# Reading side-chain replacements in a minibinder against a flagellar export chaperone

A tryptophan projected from a helix of the target, a flagellar export chaperone from Pseudomonadota, into a ring of binder side chains. Around it stretched a largely helical site, with hydrophobic patches broken by charged residues. All structures and effects described here were predicted by a model, and however plausible, none was verified by measurement.

Target sequence: MNSAQTLMTYDAILAITGKMLAAAQNNKWDQLILLEQECRKLTDLLIKHDPEPILDKELLQKKVKIINQILADDAQIKAITEPWMIKLQDMLNANGHTRNLQHAYQPINNM

Starting binder, 71 residues: SEEEEELFIELLKEFMRENGYFENEEEEESEENREIIKEIFEEFEESGDVEIIITFLFTAKRRRVFLKRLQ

This is the structural model for those sequences.
Amino acid sequence: MNSAQTLMTYDAILAITGKMLAAAQNNKWDQLILLEQECRKLTDLLIKHDPEPILDKELLQKKVKIINQILADDAQIKAITEPWMIKLQDMLNANGHTRNLQHAYQPINNM
Amino acid sequence: SEEEEELFIELLKEFMRENGYFENEEEEESEENREIIKEIFEEFEESGDVEIIITFLFTAKRRRVFLKRLQ
């Protein structure tokens, strides 16, 4: 993939994460799962094709900006789903998986 | 659905592995772990929350991909 194709792919992913955030905010979880499938196809293109390094400084800054916006959308989706994640962790603890439950917010690689 | 159940199982195993719930692959693939994960799936299926958990698990997985791409 060249730099233009790479940036178009990141832009397309950002458009989907924006729609996924809106779906989460409106409790449209069935819709979100369909959007996730589309997002995964584009993400797999990036992984499979191992895009060329972006050497143009302005395009690299654009890539970084788009990725940070994607991560911001994901952070908001994660915050919406956090009550269910807490329930999941409680269930894991109740079934003998107590590792890291005292530090549910602590990263595994905190070193 | 069976497809949704299989997706849930695989995503949850990956999440548990990435967050240090297993000492080794044998624990991850144990019958005990499979029973625990299936029981968790059934509880979320009963409450209608499977899609929300899947969303969380995919979002965590996607974060790892994009953090790597910032490097």

Each mutant was made from the incumbent, the best design up to that point, and compared with it.

## 1. p.Gly20Gln, p.Tyr21Met, p.Ile36Ser and p.Asp49Tyr

In a binder loop, Gly20 grazed target Arg99 and Ile108, while Tyr21 lay against target Leu92, His97 and Leu101. Ile36 in helix 3 touched target Asn95 and His97, and Asp49 in helix 4 hydrogen-bonded to target Trp84. Here all four were replaced, and predicted binding was greatly diminished.

Met21 kept the tyrosine's partners, but Ser36 offered little packing and Tyr49 lost the hydrogen bond. Binder Arg62 also lost its salt bridge to target Glu36. These losses probably added up.

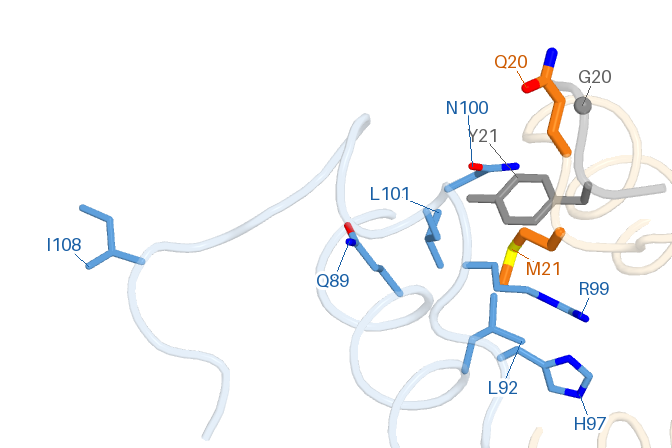
The p.Tyr21Met and p.Gly20Gln replacements near target Leu92, His97 and Arg99, with old side chains gray, new ones orange and target residues blue. In every panel, a dashed line is a polar contact in that particular model; some don't hold up in repeat predictions, and the text doesn't count them.

## 2. p.Phe56Met

Phe56, in binder helix 4, rested on target Lys78 and Met85. With p.Phe56Met, the binder may well have bound more avidly, according to the model, and this mutant became the incumbent.

Met56 retained target Met85 and reached Thr81 and Trp84. A flexible, unbranched side chain probably fitted this hydrophobic patch better than a rigid ring.

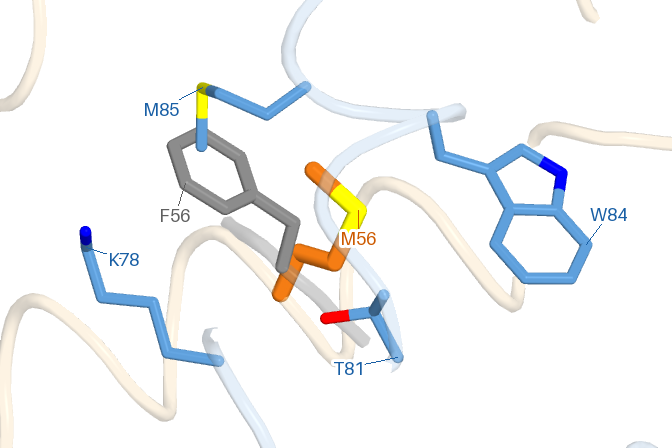
The p.Phe56Met replacement with target Lys78, Thr81, Trp84 and Met85.

## 3. p.Ile36Val, p.Glu43Gln, p.Lys61Arg and p.Arg63Leu

In helix 3, Ile36 bordered the target loop at Asn95, and Glu43 touched target Met91. In helix 4, Lys61 brushed target Ile47 and Arg63 leaned on target Leu71. Taken together, the replacements were predicted to bind the target less tightly than the incumbent.

The binder shifted. Val36 touched only target Asn95, Gln43 kept Met91, Arg61 found no lasting partner, and Leu63 met Asp74. Setting a hydrocarbon beside that carboxylate may have hurt, though it was not tested separately.

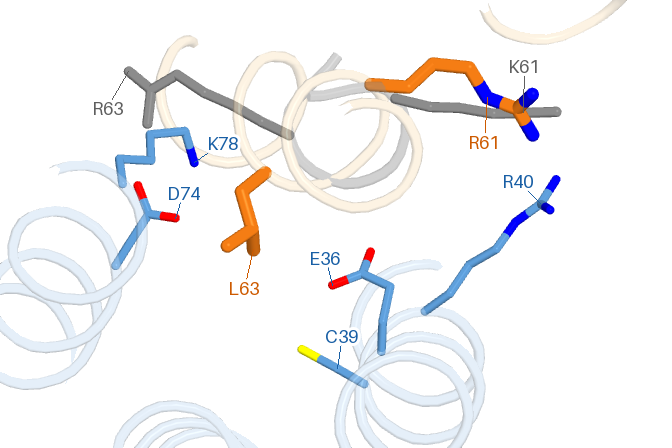
The p.Arg63Leu and p.Lys61Arg replacements near target Arg40, Asp74 and Lys78, with the old binder laid onto the new pose.

## 4. p.Asn19Gln

Asn19, in helix 1, made only glancing contact with target Arg99. Introducing p.Asn19Gln left predicted affinity about unchanged, so it was not kept.

The longer amide packed against target Arg99 and hydrogen-bonded to Asn110 and the Met111 backbone. Bonds to a chain end, which is often mobile, may barely repay the cost of ordering it.

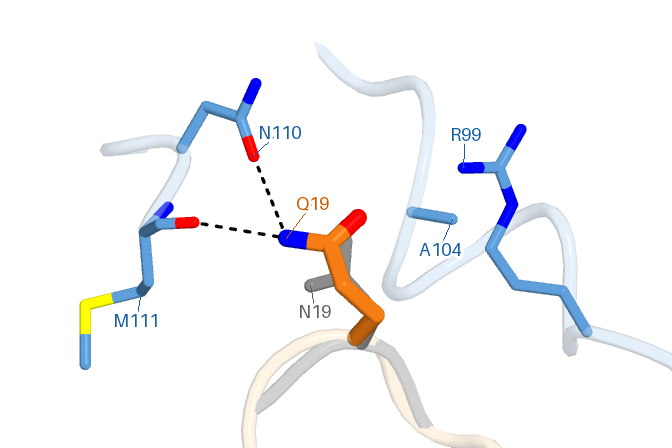
The p.Asn19Gln replacement with target Arg99, Asn110 and Met111.

## 5. p.Phe66Ile

Phe66, in helix 4, nestled among target Tyr10, Ile13, Thr43, Leu46 and Ile70. Here p.Phe66Ile was examined, and it diminished modelled binding.

Ile66 kept target Tyr10 and Ile70 and met Ile67 and Leu71, but lost the rest. This pocket seemed to need the reach of a ring as well as hydrophobicity.

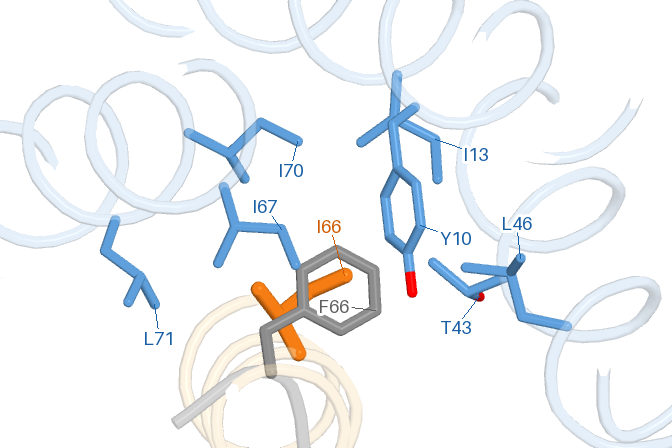
The p.Phe66Ile replacement among target Tyr10, Ile13, Thr43, Leu46 and Ile70.

## 6. p.Arg63Gly

Arg63 lay against target Leu71 from helix 4. With p.Arg63Gly, the binder was expected to bind less avidly.

Gly63 scarcely reached target Leu71 or Asp74, and the binder moved. Glycine removes packing and tends to destabilize helices. Since the mutant carrying Leu63 also fell behind, arginine's length and charge may both have mattered.

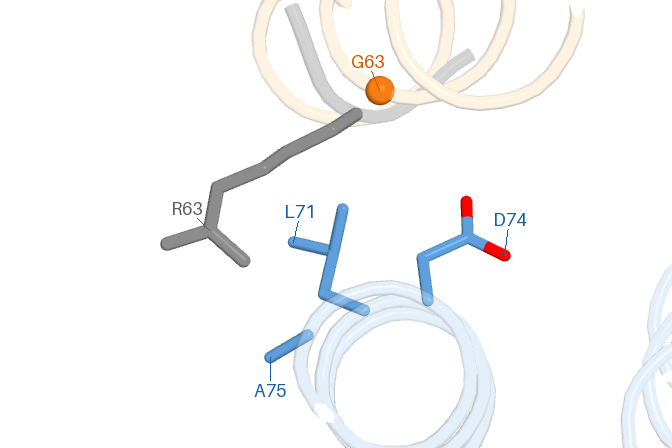
The p.Arg63Gly replacement beside target Leu71, Asp74 and Ala75.

## 7. p.Glu23Lys

Loop residue Glu23 had paired with target Arg99 in the starting design but had no steady partner in the incumbent. Taken alone, p.Glu23Lys may well have bound as tightly as the incumbent, by the model's estimate.

Lys23 was equally unengaged, which probably explained why reversing the charge mattered so little.

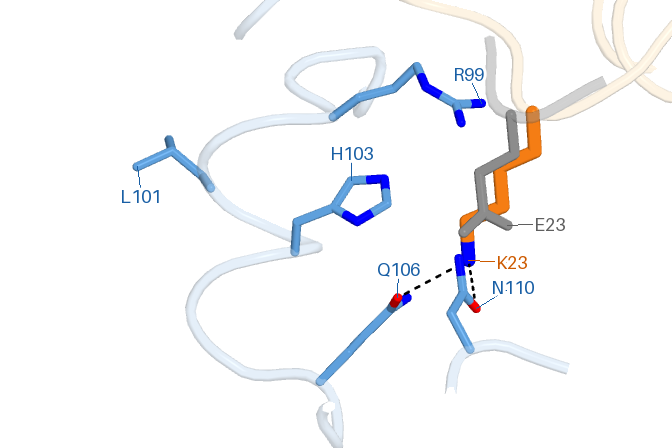
The p.Glu23Lys replacement near target Arg99, Leu101 and His103.

## 8. p.Gly20Tyr

Gly20, in the same loop, skimmed target Thr98 and Arg99. Introducing p.Gly20Tyr left computed affinity much as it was.

Tyr20 touched target Ala104 and made a backbone-to-backbone hydrogen bond with Asn100. There was room for a ring, but contacts with the target's tail again appeared to add little.

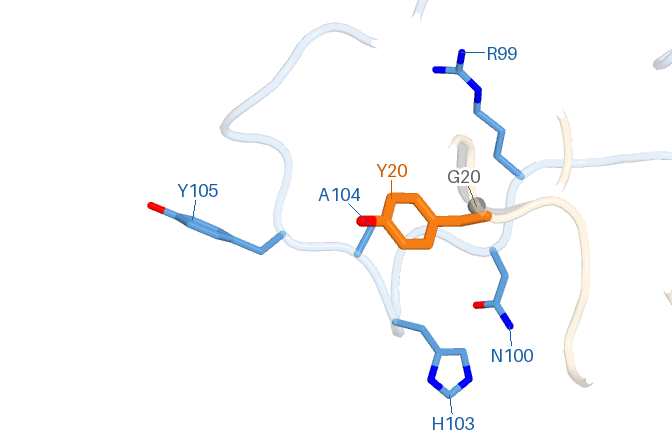
The p.Gly20Tyr replacement with target Arg99, Asn100 and Ala104.

## 9. p.Glu23Ala

The incumbent's Glu23 still lacked a regular partner. Here p.Glu23Ala was examined, and predicted binding was essentially unaffected.

Ala23 made no persistent contact either. With acidic, basic and small side chains performing alike, this position seemed to contribute little.

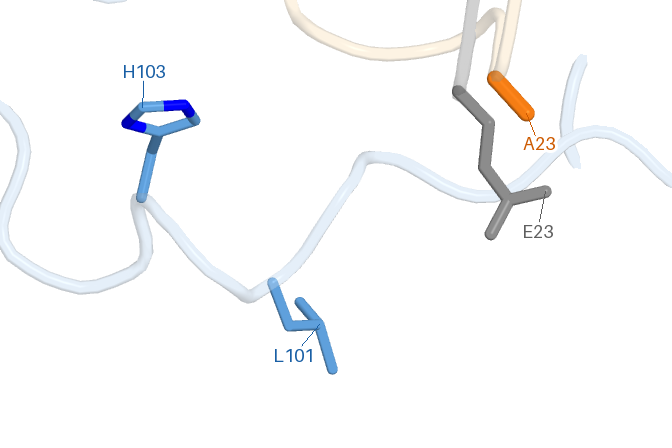
The p.Glu23Ala replacement near target Leu101 and His103.

## 10. p.Gly20Phe, p.Tyr21Gln, p.Asp49Val and p.Arg62Leu

Gly20 skirted the target's tail, and Tyr21 contacted target Leu92, His97, Thr98 and Arg99. Asp49 bonded to target Trp84 and Lys87, while Arg62, in helix 4, touched target Cys39 and Thr43 and formed a salt bridge with Asp74. With these replacements, the binder was predicted to bind less avidly.

In a shifted pose, Phe20 and Gln21 engaged target Tyr105 and Gln106. Val49 and Leu62 kept some packing but could not form salt bridges, a plausible cost that could not be separated from the loop changes.

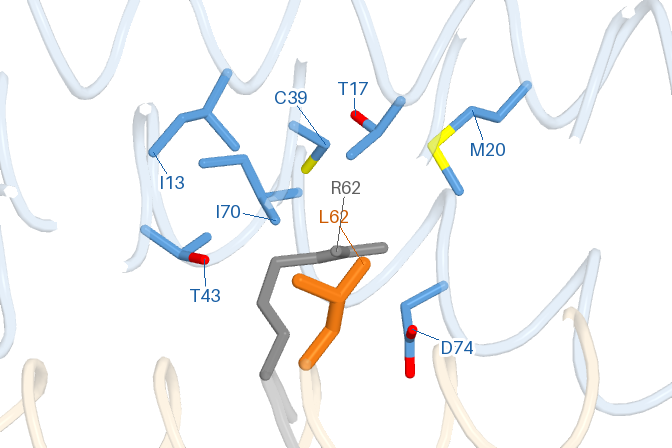
The p.Arg62Leu replacement with target Cys39, Thr43 and Asp74.

## 11. p.Phe58Leu

Phe58, in helix 4, covered target Glu36, Arg40 and Thr43. Taken alone, p.Phe58Leu was modelled to bind about as tightly as the incumbent.

Leu58 retained only target Glu36, while binder Phe15 gained packing on target Leu88 and Leu92. Unlike the pocket around binder Phe66, this polar surface apparently did not need a ring.

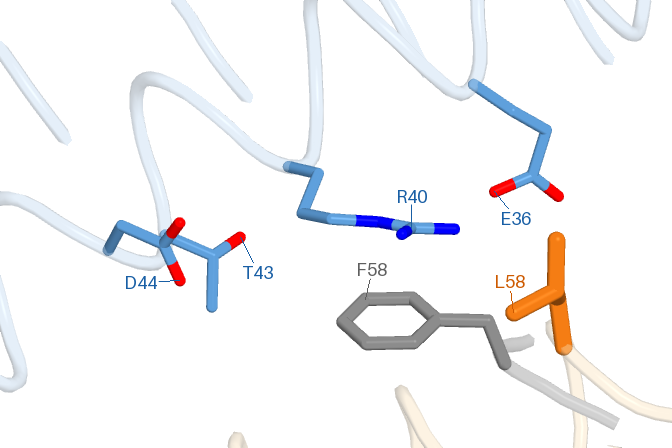
The p.Phe58Leu replacement with target Glu36, Arg40 and Thr43.

## 12. p.Phe15Met

Phe15, in helix 1, rested against target Met85. Introducing p.Phe15Met left predicted affinity roughly unchanged.

Met15 only brushed target Met85 and Leu101, suggesting that the ring's contact was dispensable. The same exchange that helped at binder position 56 brought nothing here.

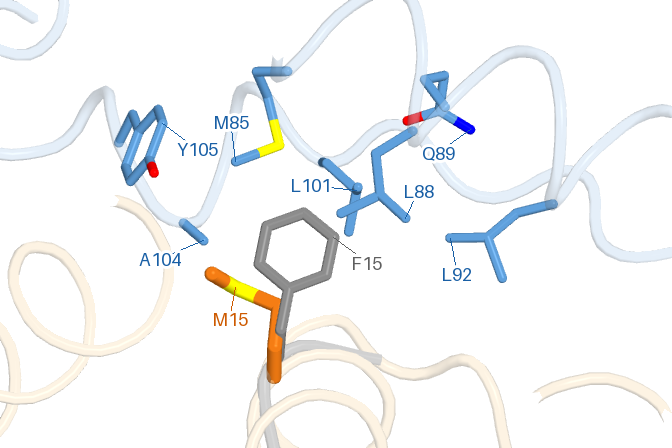
The p.Phe15Met replacement near target Met85, Leu92 and Leu101.

## 13. p.Tyr21Phe, p.Phe58Tyr, p.Arg62Val and p.Arg69Lys

Tyr21 lay along the target loop from Leu92 to Arg99, Phe58 covered target Glu36, Arg40 and Thr43, and Arg62 paired with target Asp74. Arg69, late in helix 4, hydrogen-bonded to the backbone of target Leu46. Here the four replacements were examined together, and they diminished computed binding.

The binder repositioned. Tyr58 gained a hydrogen bond to target Arg40, but Phe21 kept only Leu92, Val62 touched only Glu36, and Lys69 traded the backbone bond for packing on Ile47. Loss of the Arg62 salt bridge was again a suspect, though unproven.

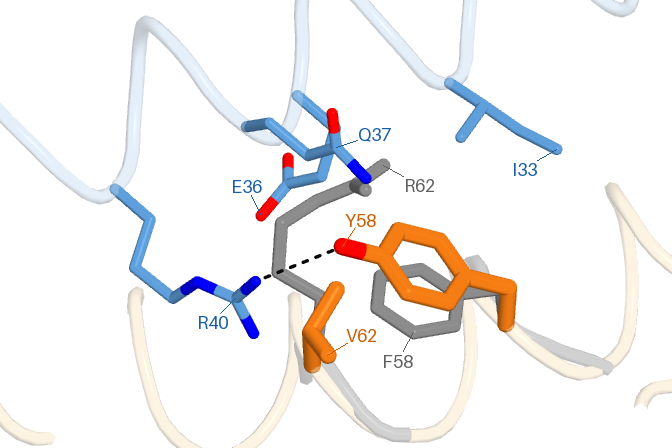
The p.Phe58Tyr and p.Arg62Val replacements near target Ile33, Glu36 and Arg40, with the old binder laid onto the new pose.

## 14. p.Val65Met

Val65, in helix 4, touched target Ile47. With p.Val65Met, the model suggested, the binder may well have bound just as before.

Met65 added target Thr43, but binder Phe58, Arg62 and Phe66 all lost that residue. The longer side chain seemed merely to redistribute the packing.

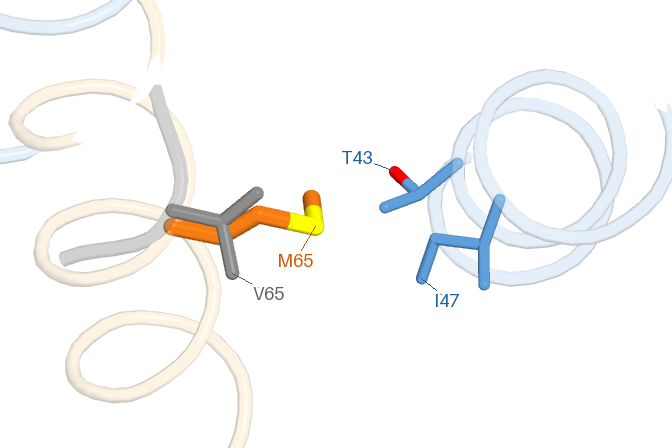
The p.Val65Met replacement with target Thr43 and Ile47.

## 15. p.Leu70Tyr

Leu70, just beyond helix 4, lay on target Val64 and Ile67. Taken alone, p.Leu70Tyr was predicted to bind less tightly than the incumbent.

Tyr70 kept both partners and added target Asn68, so local contacts did not explain the decline. Far away, binder Tyr21 and Ile36 lost some contact with the target loop.

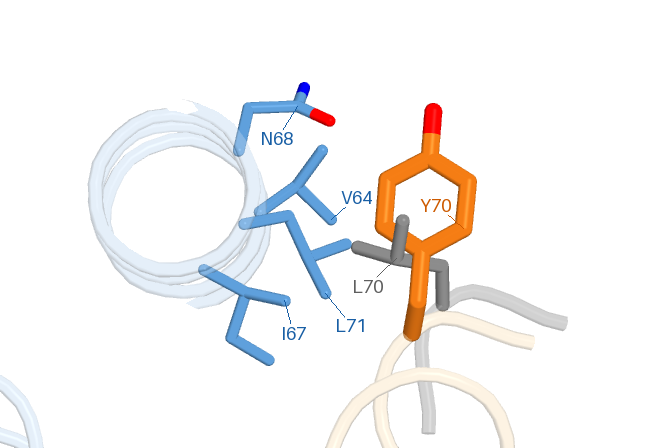
The p.Leu70Tyr replacement with target Val64, Ile67 and Asn68.

## 16. p.Phe15Leu, p.Tyr21Met, p.Arg69Val and p.Leu70His

Phe15 touched target Met85 and Tyr21 the loop beyond it. At the other end, Arg69 bonded to the backbone of target Leu46, and Leu70 covered target Val64 and Ile67. Introducing these replacements sharply decreased predicted affinity.

Leu15 and Met21 hardly touched the target, Val69 rested on target Ile47, and His70 kept only Ile67. The pose changed, bringing binder Glu51 near the like-charged target Asp30. Loosening both ends at once probably compounded the damage.

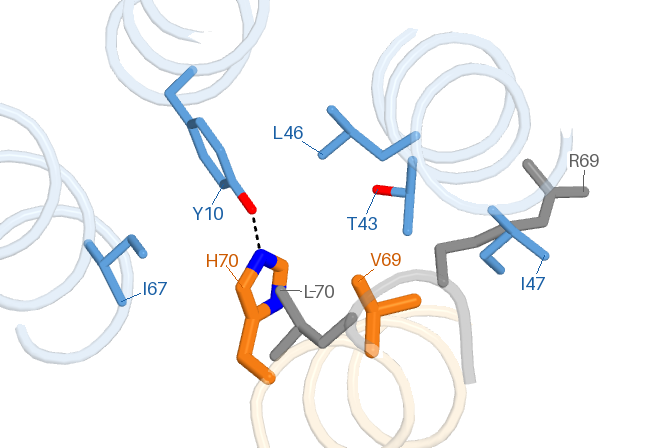
The p.Arg69Val and p.Leu70His replacements near target Leu46, Ile47 and Ile67, with the old binder laid onto the new pose.

## 17. p.Ile52Thr, p.Thr55Ala, p.Phe58Met and p.Arg69Tyr

Along helix 4, Ile52 touched target Leu32, Ile33 and Trp84, and Thr55 met target Leu32 and Glu36. Phe58 covered target Glu36, Arg40 and Thr43, while Arg69 bonded to the target's Leu46 backbone. Here the four were replaced together. Predicted binding was enhanced, and this mutant became the incumbent.

The binder settled differently. Thr52 hydrogen-bonded to target Trp29 while still touching Trp84, and Ala55 fitted against Trp29 and Leu32. Met58 reached target Ile33, Glu36 and Gln37, and Tyr69 lay on Ile47. Binder Glu32 also gained a salt bridge to target Arg99. Smaller side chains may have let the helix seat better, but no single replacement could be credited.

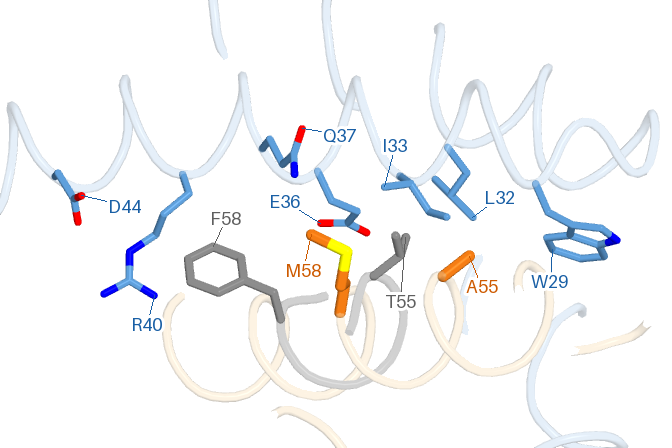
The p.Phe58Met and p.Thr55Ala replacements with target Trp29, Leu32, Ile33, Glu36 and Gln37.

## The resulting design

The best design was mutant 17, carrying p.Ile52Thr, p.Thr55Ala, p.Phe56Met, p.Phe58Met and p.Arg69Tyr. It was predicted to bind better than the starting design, with a confidently modelled interface.

Final sequence: SEEEEELFIELLKEFMRENGYFENEEEEESEENREIIKEIFEEFEESGDVETIIAMLMTAKRRRVFLKYLQ

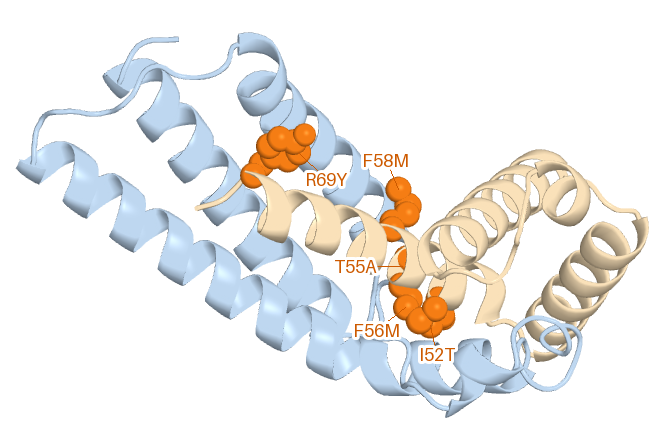
The final complex, with the target pale blue, the binder pale orange and side chains that differ from the start as orange spheres.

## What this target wanted

The predictions favored a binder anchored by helix 4, supported by hydrophobic residues of helices 1 and 3 around target Leu88, Met91 and Leu92. The clearest preferences were flexible methionine at binder position 56, against target Trp84 and Met85, and phenylalanine over isoleucine at 66. Arginine was favored at 63 and, less certainly, at 62, both finally pairing with target Asp74. Leucine outperformed tyrosine at 70. Small side chains at 52 and 55, beside target Trp29, were favored only as a set with Met58 and Tyr69.

The predictions argued against glycine at binder position 63 and against stripping several contacts at once. Every mutant that replaced binder Tyr21, Ile36 or Asp49 fared worse, though always alongside other changes. Single replacements at binder positions 15, 19, 20, 23, 58 and 65 made little difference, and extra contacts with the target's tail brought no predicted gain.